# Editing a nanobody against an acyl carrier protein

A conserved serine carries the phosphopantetheine arm of an acyl carrier protein. The target here was one such protein from Streptomycetaceae, and a nanobody was modelled on the largely helical surface around that serine. All structures and binding effects described here were computed, not measured.

Target sequence: MTENTAVVDTAERARFVDAVRKGLSEVLNKDVSGADEGVRLFDELGLDSSSALELLITIEEILDVQFDAEDLEMTHFETVGSLADFVASEAGA

Starting nanobody: QLQLVESGGGLVQAGGSMRLSCAASRNTGTLTVGWHRQAPGKQRELVAKISKDRTSYADSVKGRFTISRDNTKNTVYLQMNSLKVEDTAVYYCAAYFRLLDVEYWGQGTQVTVSS

This is the structural model for those sequences.
Amino acid sequence: MTENTAVVDTAERARFVDAVRKGLSEVLNKDVSGADEGVRLFDELGLDSSSALELLITIEEILDVQFDAEDLEMTHFETVGSLADFVASEAGA
Amino acid sequence: QLQLVESGGGLVQAGGSMRLSCAASRNTGTLTVGWHRQAPGKQRELVAKISKDRTSYADSVKGRFTISRDNTKNTVYLQMNSLKVEDTAVYYCAAYFRLLDVEYWGQGTQVTVSS
């Protein structure tokens, strides 16, 4: 049986994307559960520095995972998808 | 809104021990949390910090102070042993999100070490 631990399967990745959407809906106080993965967090959804922190805390609570915010870079905060990929990689590693 | 509340300070004799608590209103396990202190007439200084499993300490407290985290209680601790009069200060808890320059601070708790 060959495993590739660098690849998160489609159902597992969708869980992380949905957690990001749920967290965004909560911190932005509007329903963005249908947001495309390519939607930009700051420029299009109006995230700011303090709501970005609240988002990270909220995602950790939703997923019951722990990741190190010190490993975040601005490229991870570009879109719904890029943040979900970062969270998934930290939770799965 | 993340809020931090310090407790556990007070009066203690030199050579004694004390444990400070920083209770958070939300889970801070993802963030860096630090203890700072400000002695009378001095600038605030970082004493200890914890980032996930990594800890670091000011030289003046190494071997005497221990920072730890209990995520089930949303609390970060500072265990202070072999206390000295020069450890007298207001101790502050802070949580950091460095990428976006966000900081949260508690109100502080007084620690007074008498000889």
């Amino acid at each position: 049986m060959t495993e590739n631990t660098a690849v998160v399967d489609t159902a597992e990745r969708a869980r992380f994307v949905d957690a990001v959407r749920k967290g965004l809906s909560e911190v932005l106080n509007k329903d963005v559960s249908g947001a495309d993965e390519g939607v930009r967090l700051f420029d299009e959804l109006g995230l700011d520095s303090s709501s970005a922190l609240e988002l990270l805390i909220t995602i950790e609570e939703i997923l019951d995972v722990q990741f190190d915010a010190e490993d975040l870079e601005m490229t991870h905060f570009e879109t719904v998808g890029s943040l979900a990929d970062f969270v998934a990689s930290e939770a799965g590693a | 809104q993340l809020q931090l509340v310090e407790s556990g300070g007070g009066l203690v004799q030199a050579g004694g021990s004390m444990r400070l608590s920083c209770a958070a209103s939300r889970n801070t396990g993802t963030l860096t949390v630090g203890w700072h202190r400000q002695a009378p007439g001095k600038q605030r200084e970082l004493v200890a910090k914890i980032s996930k499993d990594r800890t670091s300490y000011a030289d003046s407290v190494k071997g005497r102070f221990t920072i730890s985290r209990d995520n089930t209680k949303n609390t970060v601790y500072l265990q202070m042993n072999s206390l000295k009069v020069e450890d007298t200060a207001v101790y502050y808890c802070a949580a950091y999100f460095r990428l976006l320059d966000v900081e949260y601070w508690g109100q502080g708790t007084q620690v007074t070490v008498s000889s």

Residues are numbered sequentially along each chain, not by an antibody scheme. The binder's CDR3 covered the target's Ser49 and a nonpolar patch including Leu53, Leu56, Leu72, Met74 and Phe77, while CDR1 and CDR2 reached acidic residues nearby. Each step edited the working design, meaning the best one so far.

## The loops along the target's Leu53 helix

The first step was L31F/V102H. The binder's Leu31 and Val102 both touched the target's Leu53, and Val102 also met Ser49. This variant was predicted to be a weaker binder than the working design. It could not be placed reliably on the target, so contacts offered no explanation, and neither edit could be singled out.

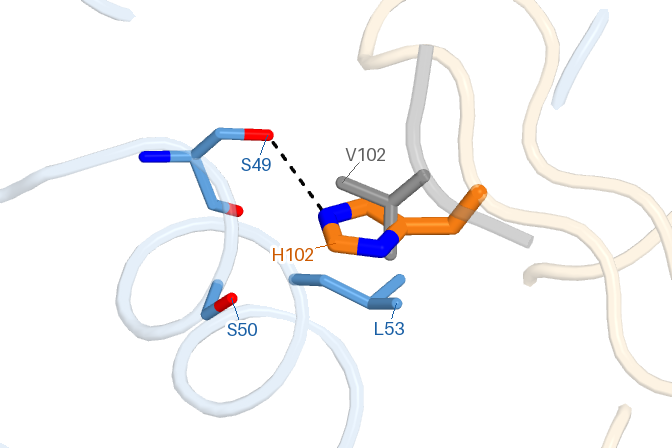
V102H is shown with the old side chain gray, the new one orange, and the target's Ser49, Ser50 and Leu53 blue. Only one of the repeated predictions is pictured each time, with dashes for its possible hydrogen bonds; the text follows the consensus of the predictions, so the two can differ.

R26V/R54N replaced two binder arginines. Arg26 had salt bridges to the target's Glu54 and Glu61, a hydrogen bond to Thr58 and contact with Ile57, while Arg54 paired with Asp68. The variant's modelled hold on the target was looser. Its binding geometry was uncertain, but removing positive charge opposite an acidic surface was a plausible cause.

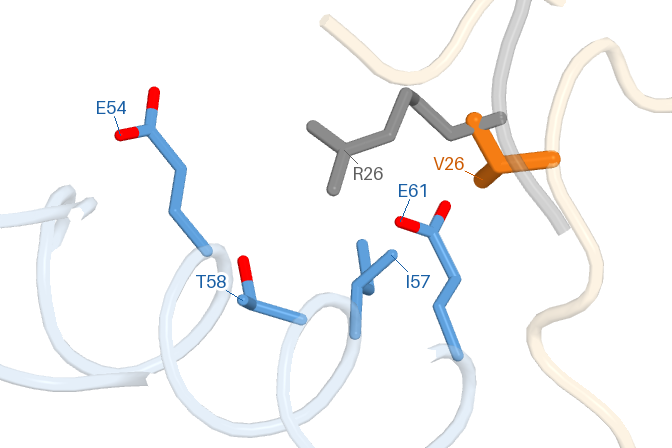
R26V is shown beside the target's Glu54, Ile57, Thr58 and Glu61.

L100N changed a CDR3 leucine that lay against the target's Ser49 and Met74. The predicted change in binding was a large decrease. No dependable complex emerged, though a polar amide would probably be a poor substitute for leucine beside a methionine.

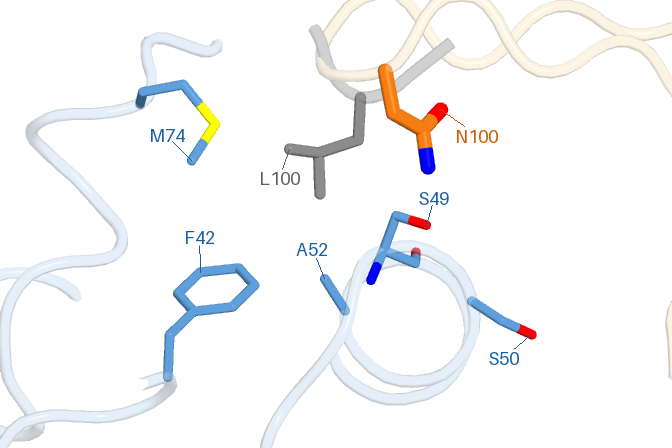
L100N is shown near the target's Phe42, Ser49, Ala52 and Met74.

Next came L31S, at the CDR1 leucine resting on the target's Leu53. Relative to the working design, computed affinity was lowered. The new contacts could not be trusted, but serine was presumably too small and polar to replace the leucine's packing.

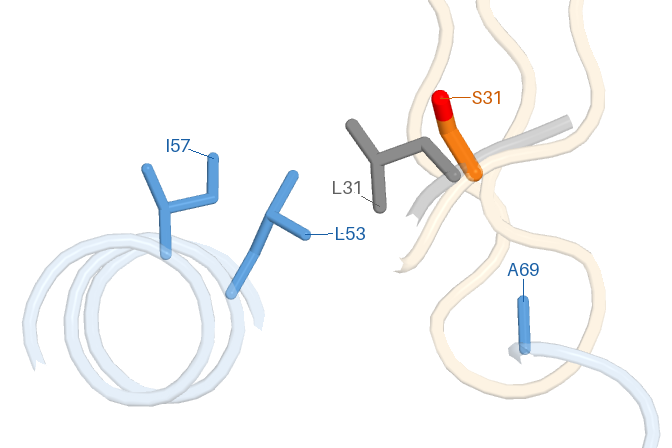
L31S is shown with the target's Leu53, Ile57 and Ala69.

L100I exchanged the leucine on the target's Ser49 and Met74 for its isomer. With this edit, binding was expected to go down. No reliable arrangement was found, but since isoleucine branches closer to the backbone, the result suggested that shape mattered as well as hydrophobicity. The starting nanobody remained the working design.

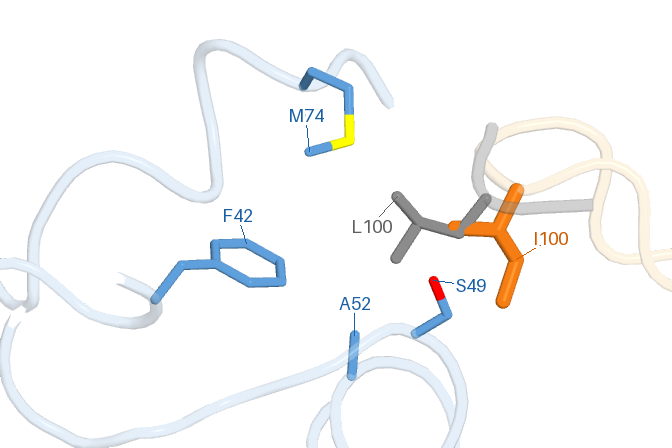
L100I is shown near the target's Phe42, Ser49, Ala52 and Met74.

## The rim around the target's Gln66 and Glu70

T28V/R98E altered the binder's Thr28, which had no lasting target contact, and Arg98, which formed a salt bridge with the target's Glu70. Predicted binding improved, and this became the working design. Neither new residue consistently touched the target, but the binder's Lys52 gained a salt bridge to Asp68, and Leu100 reached Phe77. The benefit may therefore have been indirect, and could not be assigned to either edit.

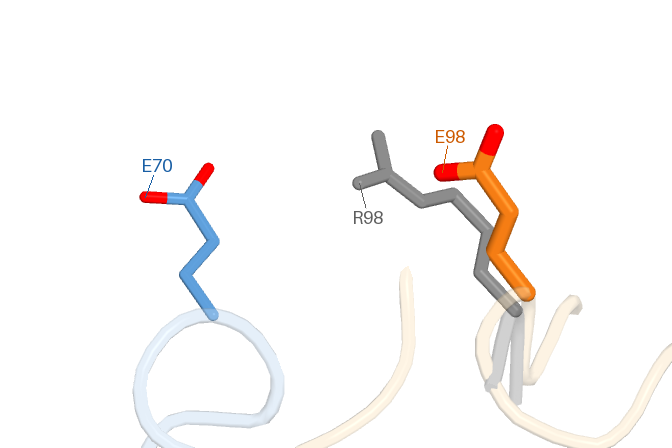
R98E is shown with the target's Glu70.

G29R added a side chain where the CDR1 backbone hydrogen-bonded to the target's Gln66. The variant was predicted to bind about as well as the working design and was not kept. Arg29 lay against Gln66 and hydrogen-bonded to the target's Val65 backbone. CDR3 gained contacts with Leu53 but lost some with Phe77 and Ser49, so the changes may have cancelled out.

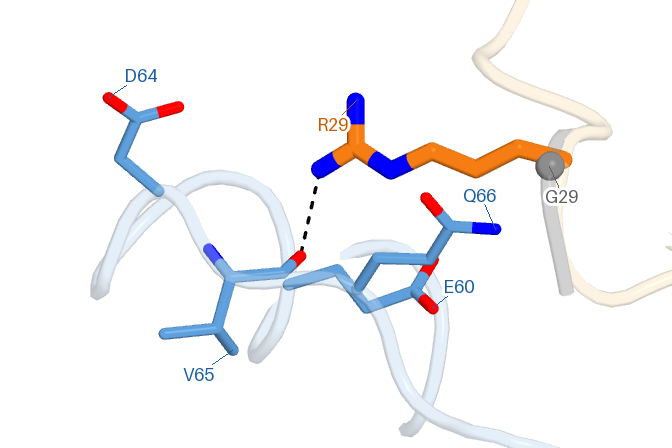
G29R is shown beside the target's Glu60, Asp64, Val65 and Gln66.

## The nonpolar patch and its borders

V102Q replaced a CDR3 valine that now touched only the target's Ser49. Judged against the working design, the variant's modelled hold was far looser. Gln102 still met Ser49, but the binder's Leu100 lost contact with Phe77. A longer, polar side chain may have disturbed the loop's seating.

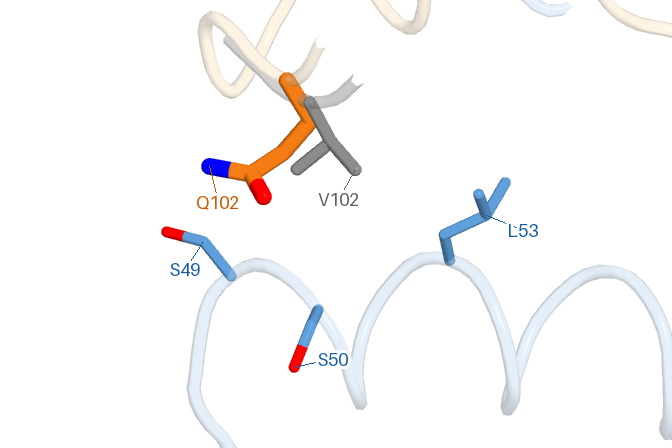
V102Q is shown with the target's Ser49, Ser50 and Leu53.

F97R changed the CDR3 ring lying among the target's Leu53, Leu56, Leu72 and Phe77. The computed effect on binding was a large decrease. Arg97 touched Leu53, Ala69 and Leu72, and although a few contacts formed elsewhere, CDR1 lost hydrogen bonds to Gln66 and Phe67. Placing a charge among leucines was probably costly.

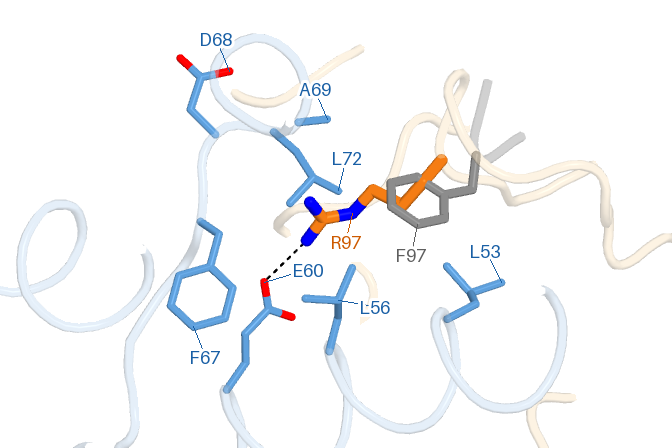
F97R is shown among the target's Leu53, Leu56, Ala69 and Leu72.

In R26Y/L100Y, tyrosines replaced the binder's Arg26, which engaged the target's Ile57, Thr58 and Glu61, and Leu100, which touched Ser49, Ala52, Met74 and Phe77. Predicted affinity was sharply lowered. With no trustworthy model of the complex, a lost salt bridge and crowding at position 100 both remained possible causes.

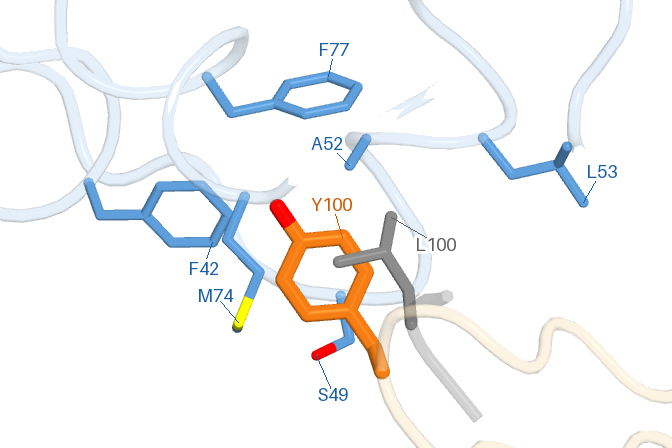
L100Y is shown near the target's Ser49, Ala52, Met74 and Phe77.

T30L changed a CDR1 threonine that hydrogen-bonded to the target's Glu60 and the Phe67 backbone, while touching Phe67 and Ala69. With this edit, binding was expected to go up greatly, and it joined the working design. Leu30 nestled against Leu56, Glu60, Phe67 and Ala69, and the binder's Leu100 picked up Leu53. Nonpolar burial apparently outweighed the loss of the threonine's hydrogen bonds, Gly29's bond to Gln66 and Phe97's contact with Phe77.

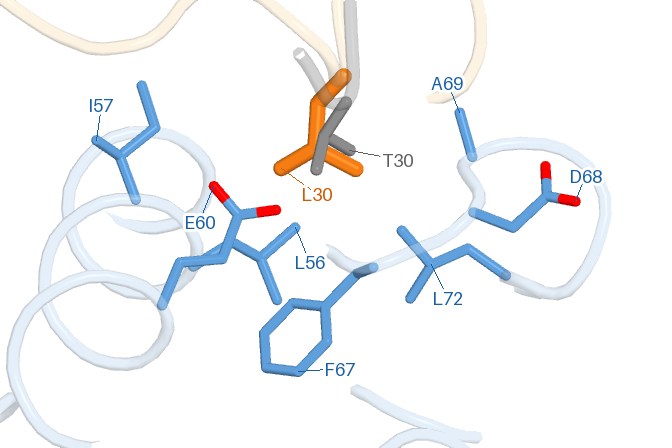
T30L is shown among the target's Leu56, Glu60, Phe67 and Ala69.

L100Y was then tried alone. The binder's Leu100 touched the target's Ser49, Ala52, Leu53, Met74 and Phe77, and its backbone hydrogen-bonded to Ser49. Modelled binding deteriorated severely. Tyr100 reached Phe42 but gave up Leu53 and the hydrogen bond, suggesting that the ring was too bulky to sit as leucine had.

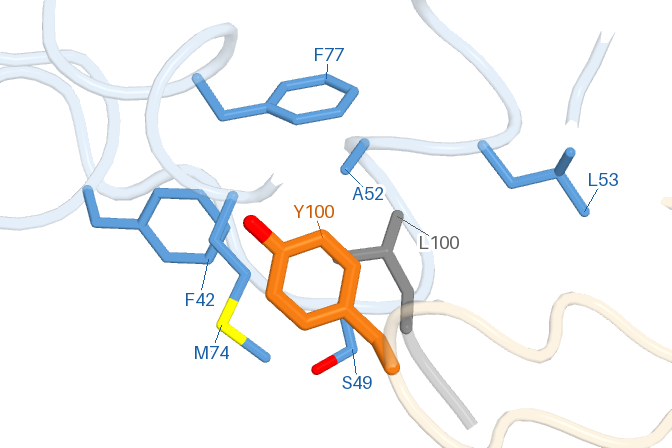
L100Y is shown with the target's Phe42, Ser49, Leu53, Met74 and Phe77.

## The periphery and the central contacts

S56D placed an acid at a CDR2 position with no persistent target contact. The variant was essentially no different in predicted binding and was set aside. Asp56 also stayed clear of the target, which probably explained the indifference.

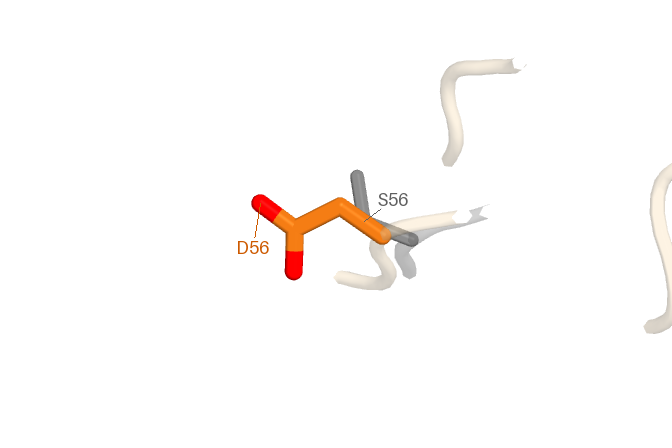
S56D is shown with no target residue close enough to draw.

F97T shrank the binder residue covering the target's Leu53, Leu56 and Leu72. The computed hold was looser than the working design's. Thr97 made no stable contact, and the binder's Leu100 lost its packing against Ser49. Threonine was probably too short to reach the leucines.

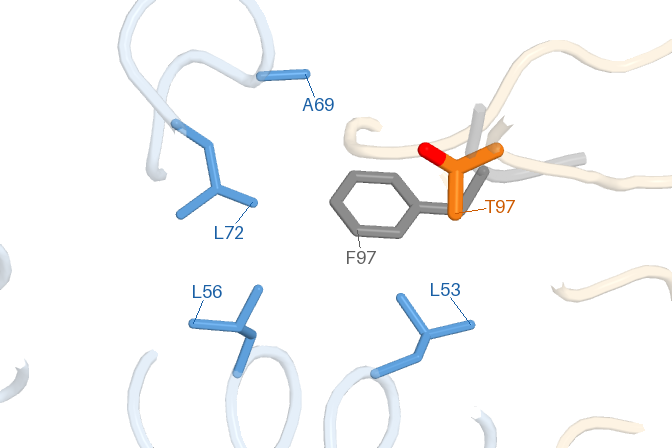
F97T is shown with the target's Leu53, Leu56, Ala69 and Leu72.

T32S trimmed a CDR1 threonine that by now had no regular target contact. The predicted change in binding was negligible, and the edit was not kept. Ser32 was equally unengaged, so the methyl group seemed dispensable. The binder's Arg26 regained its salt bridge to Glu54 without evident benefit.

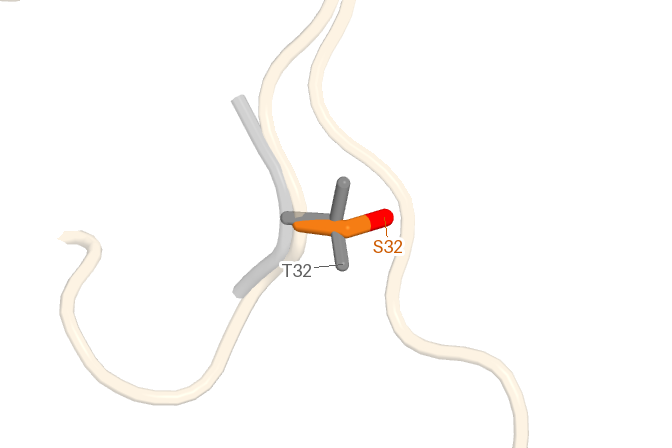
T32S is shown without target residues, as none lay near enough.

L30R/V102Q replaced the binder's Leu30, set against the target's Leu56, Glu60, Phe67 and Ala69, and Val102, now against Ser49, Ser50 and Leu53. Expected affinity was greatly lowered. Arg30 kept only Glu60, forming a salt bridge, while Gln102 lost Leu53 and the binder's Leu100 shed several contacts. Lost nonpolar packing was a likely cause, but V102Q had been harmful alone, so the arginine's share was unclear.

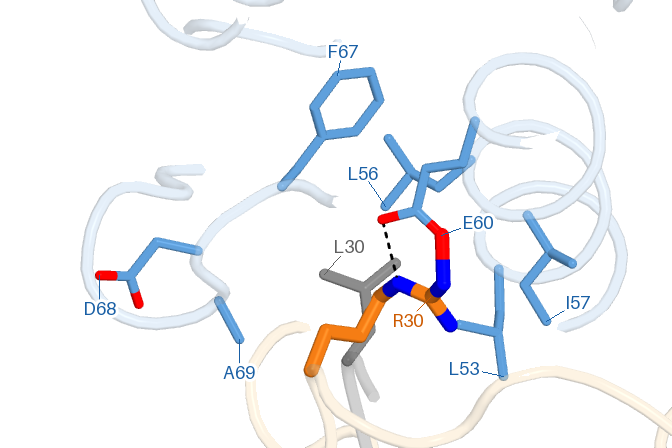
L30R is shown among the target's Leu56, Glu60, Phe67 and Ala69.

L99V shortened the CDR3 leucine touching the target's Leu72, Glu73, Met74 and Phe77. With this edit, binding was predicted to go down. Val99 no longer reached Phe77, and neighbouring Leu100 lost Ala52, Leu53 and its bond to Ser49, although the binder's Tyr104 gained a hydrogen bond to Ser50. Leucine's extra length may have helped seat the loop tip.

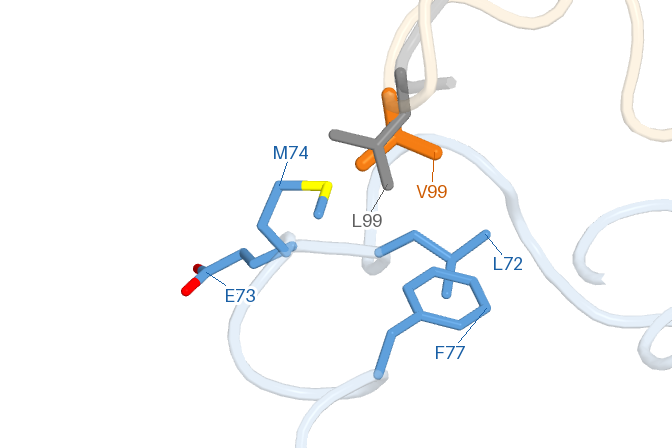
L99V is shown beside the target's Leu72, Glu73, Met74 and Phe77.

## The whole interface

The best design carried T28V/T30L/R98E and was predicted to bind far better than the starting nanobody, with a confidently modelled interface.

Final sequence: QLQLVESGGGLVQAGGSMRLSCAASRNVGLLTVGWHRQAPGKQRELVAKISKDRTSYADSVKGRFTISRDNTKNTVYLQMNSLKVEDTAVYYCAAYFELLDVEYWGQGTQVTVSS

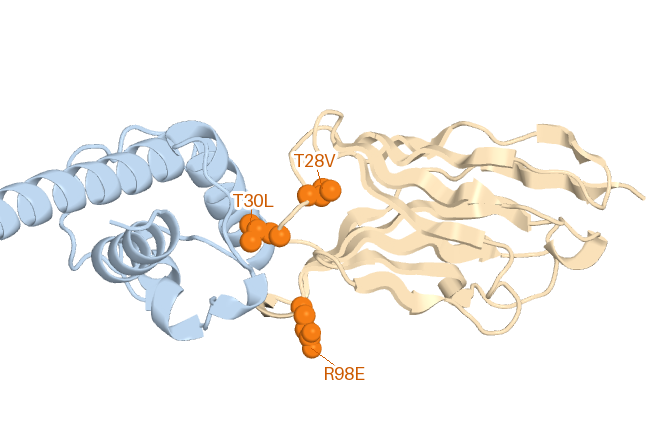
The final complex is shown with the target pale blue, the binder pale orange and the changed side chains as orange spheres.

The predictions favored well-fitted nonpolar side chains at the centre of this site. On the binder, that meant leucine at 30 against the target's Leu56 and Phe67, phenylalanine at 97 over the leucine cluster, leucines at 99 and 100 against Met74 and Phe77, and Leu31 and Val102 beside Leu53.

At the rim, the binder's Arg26, Lys52 and Arg54 paired with the target's Glu61, Asp68 and Glu70, respectively. Positive charge there seemed worth keeping, although none of these positions was edited alone. Not every salt bridge was needed, since Arg98 was lost in a favorable pair of edits, and positions 29, 32 and 56 tolerated the substitutions tried. The predictions argued against polar or charged replacements in the nonpolar centre, shorter side chains at 31, 97 or 99, and a bulkier or differently branched residue at 100.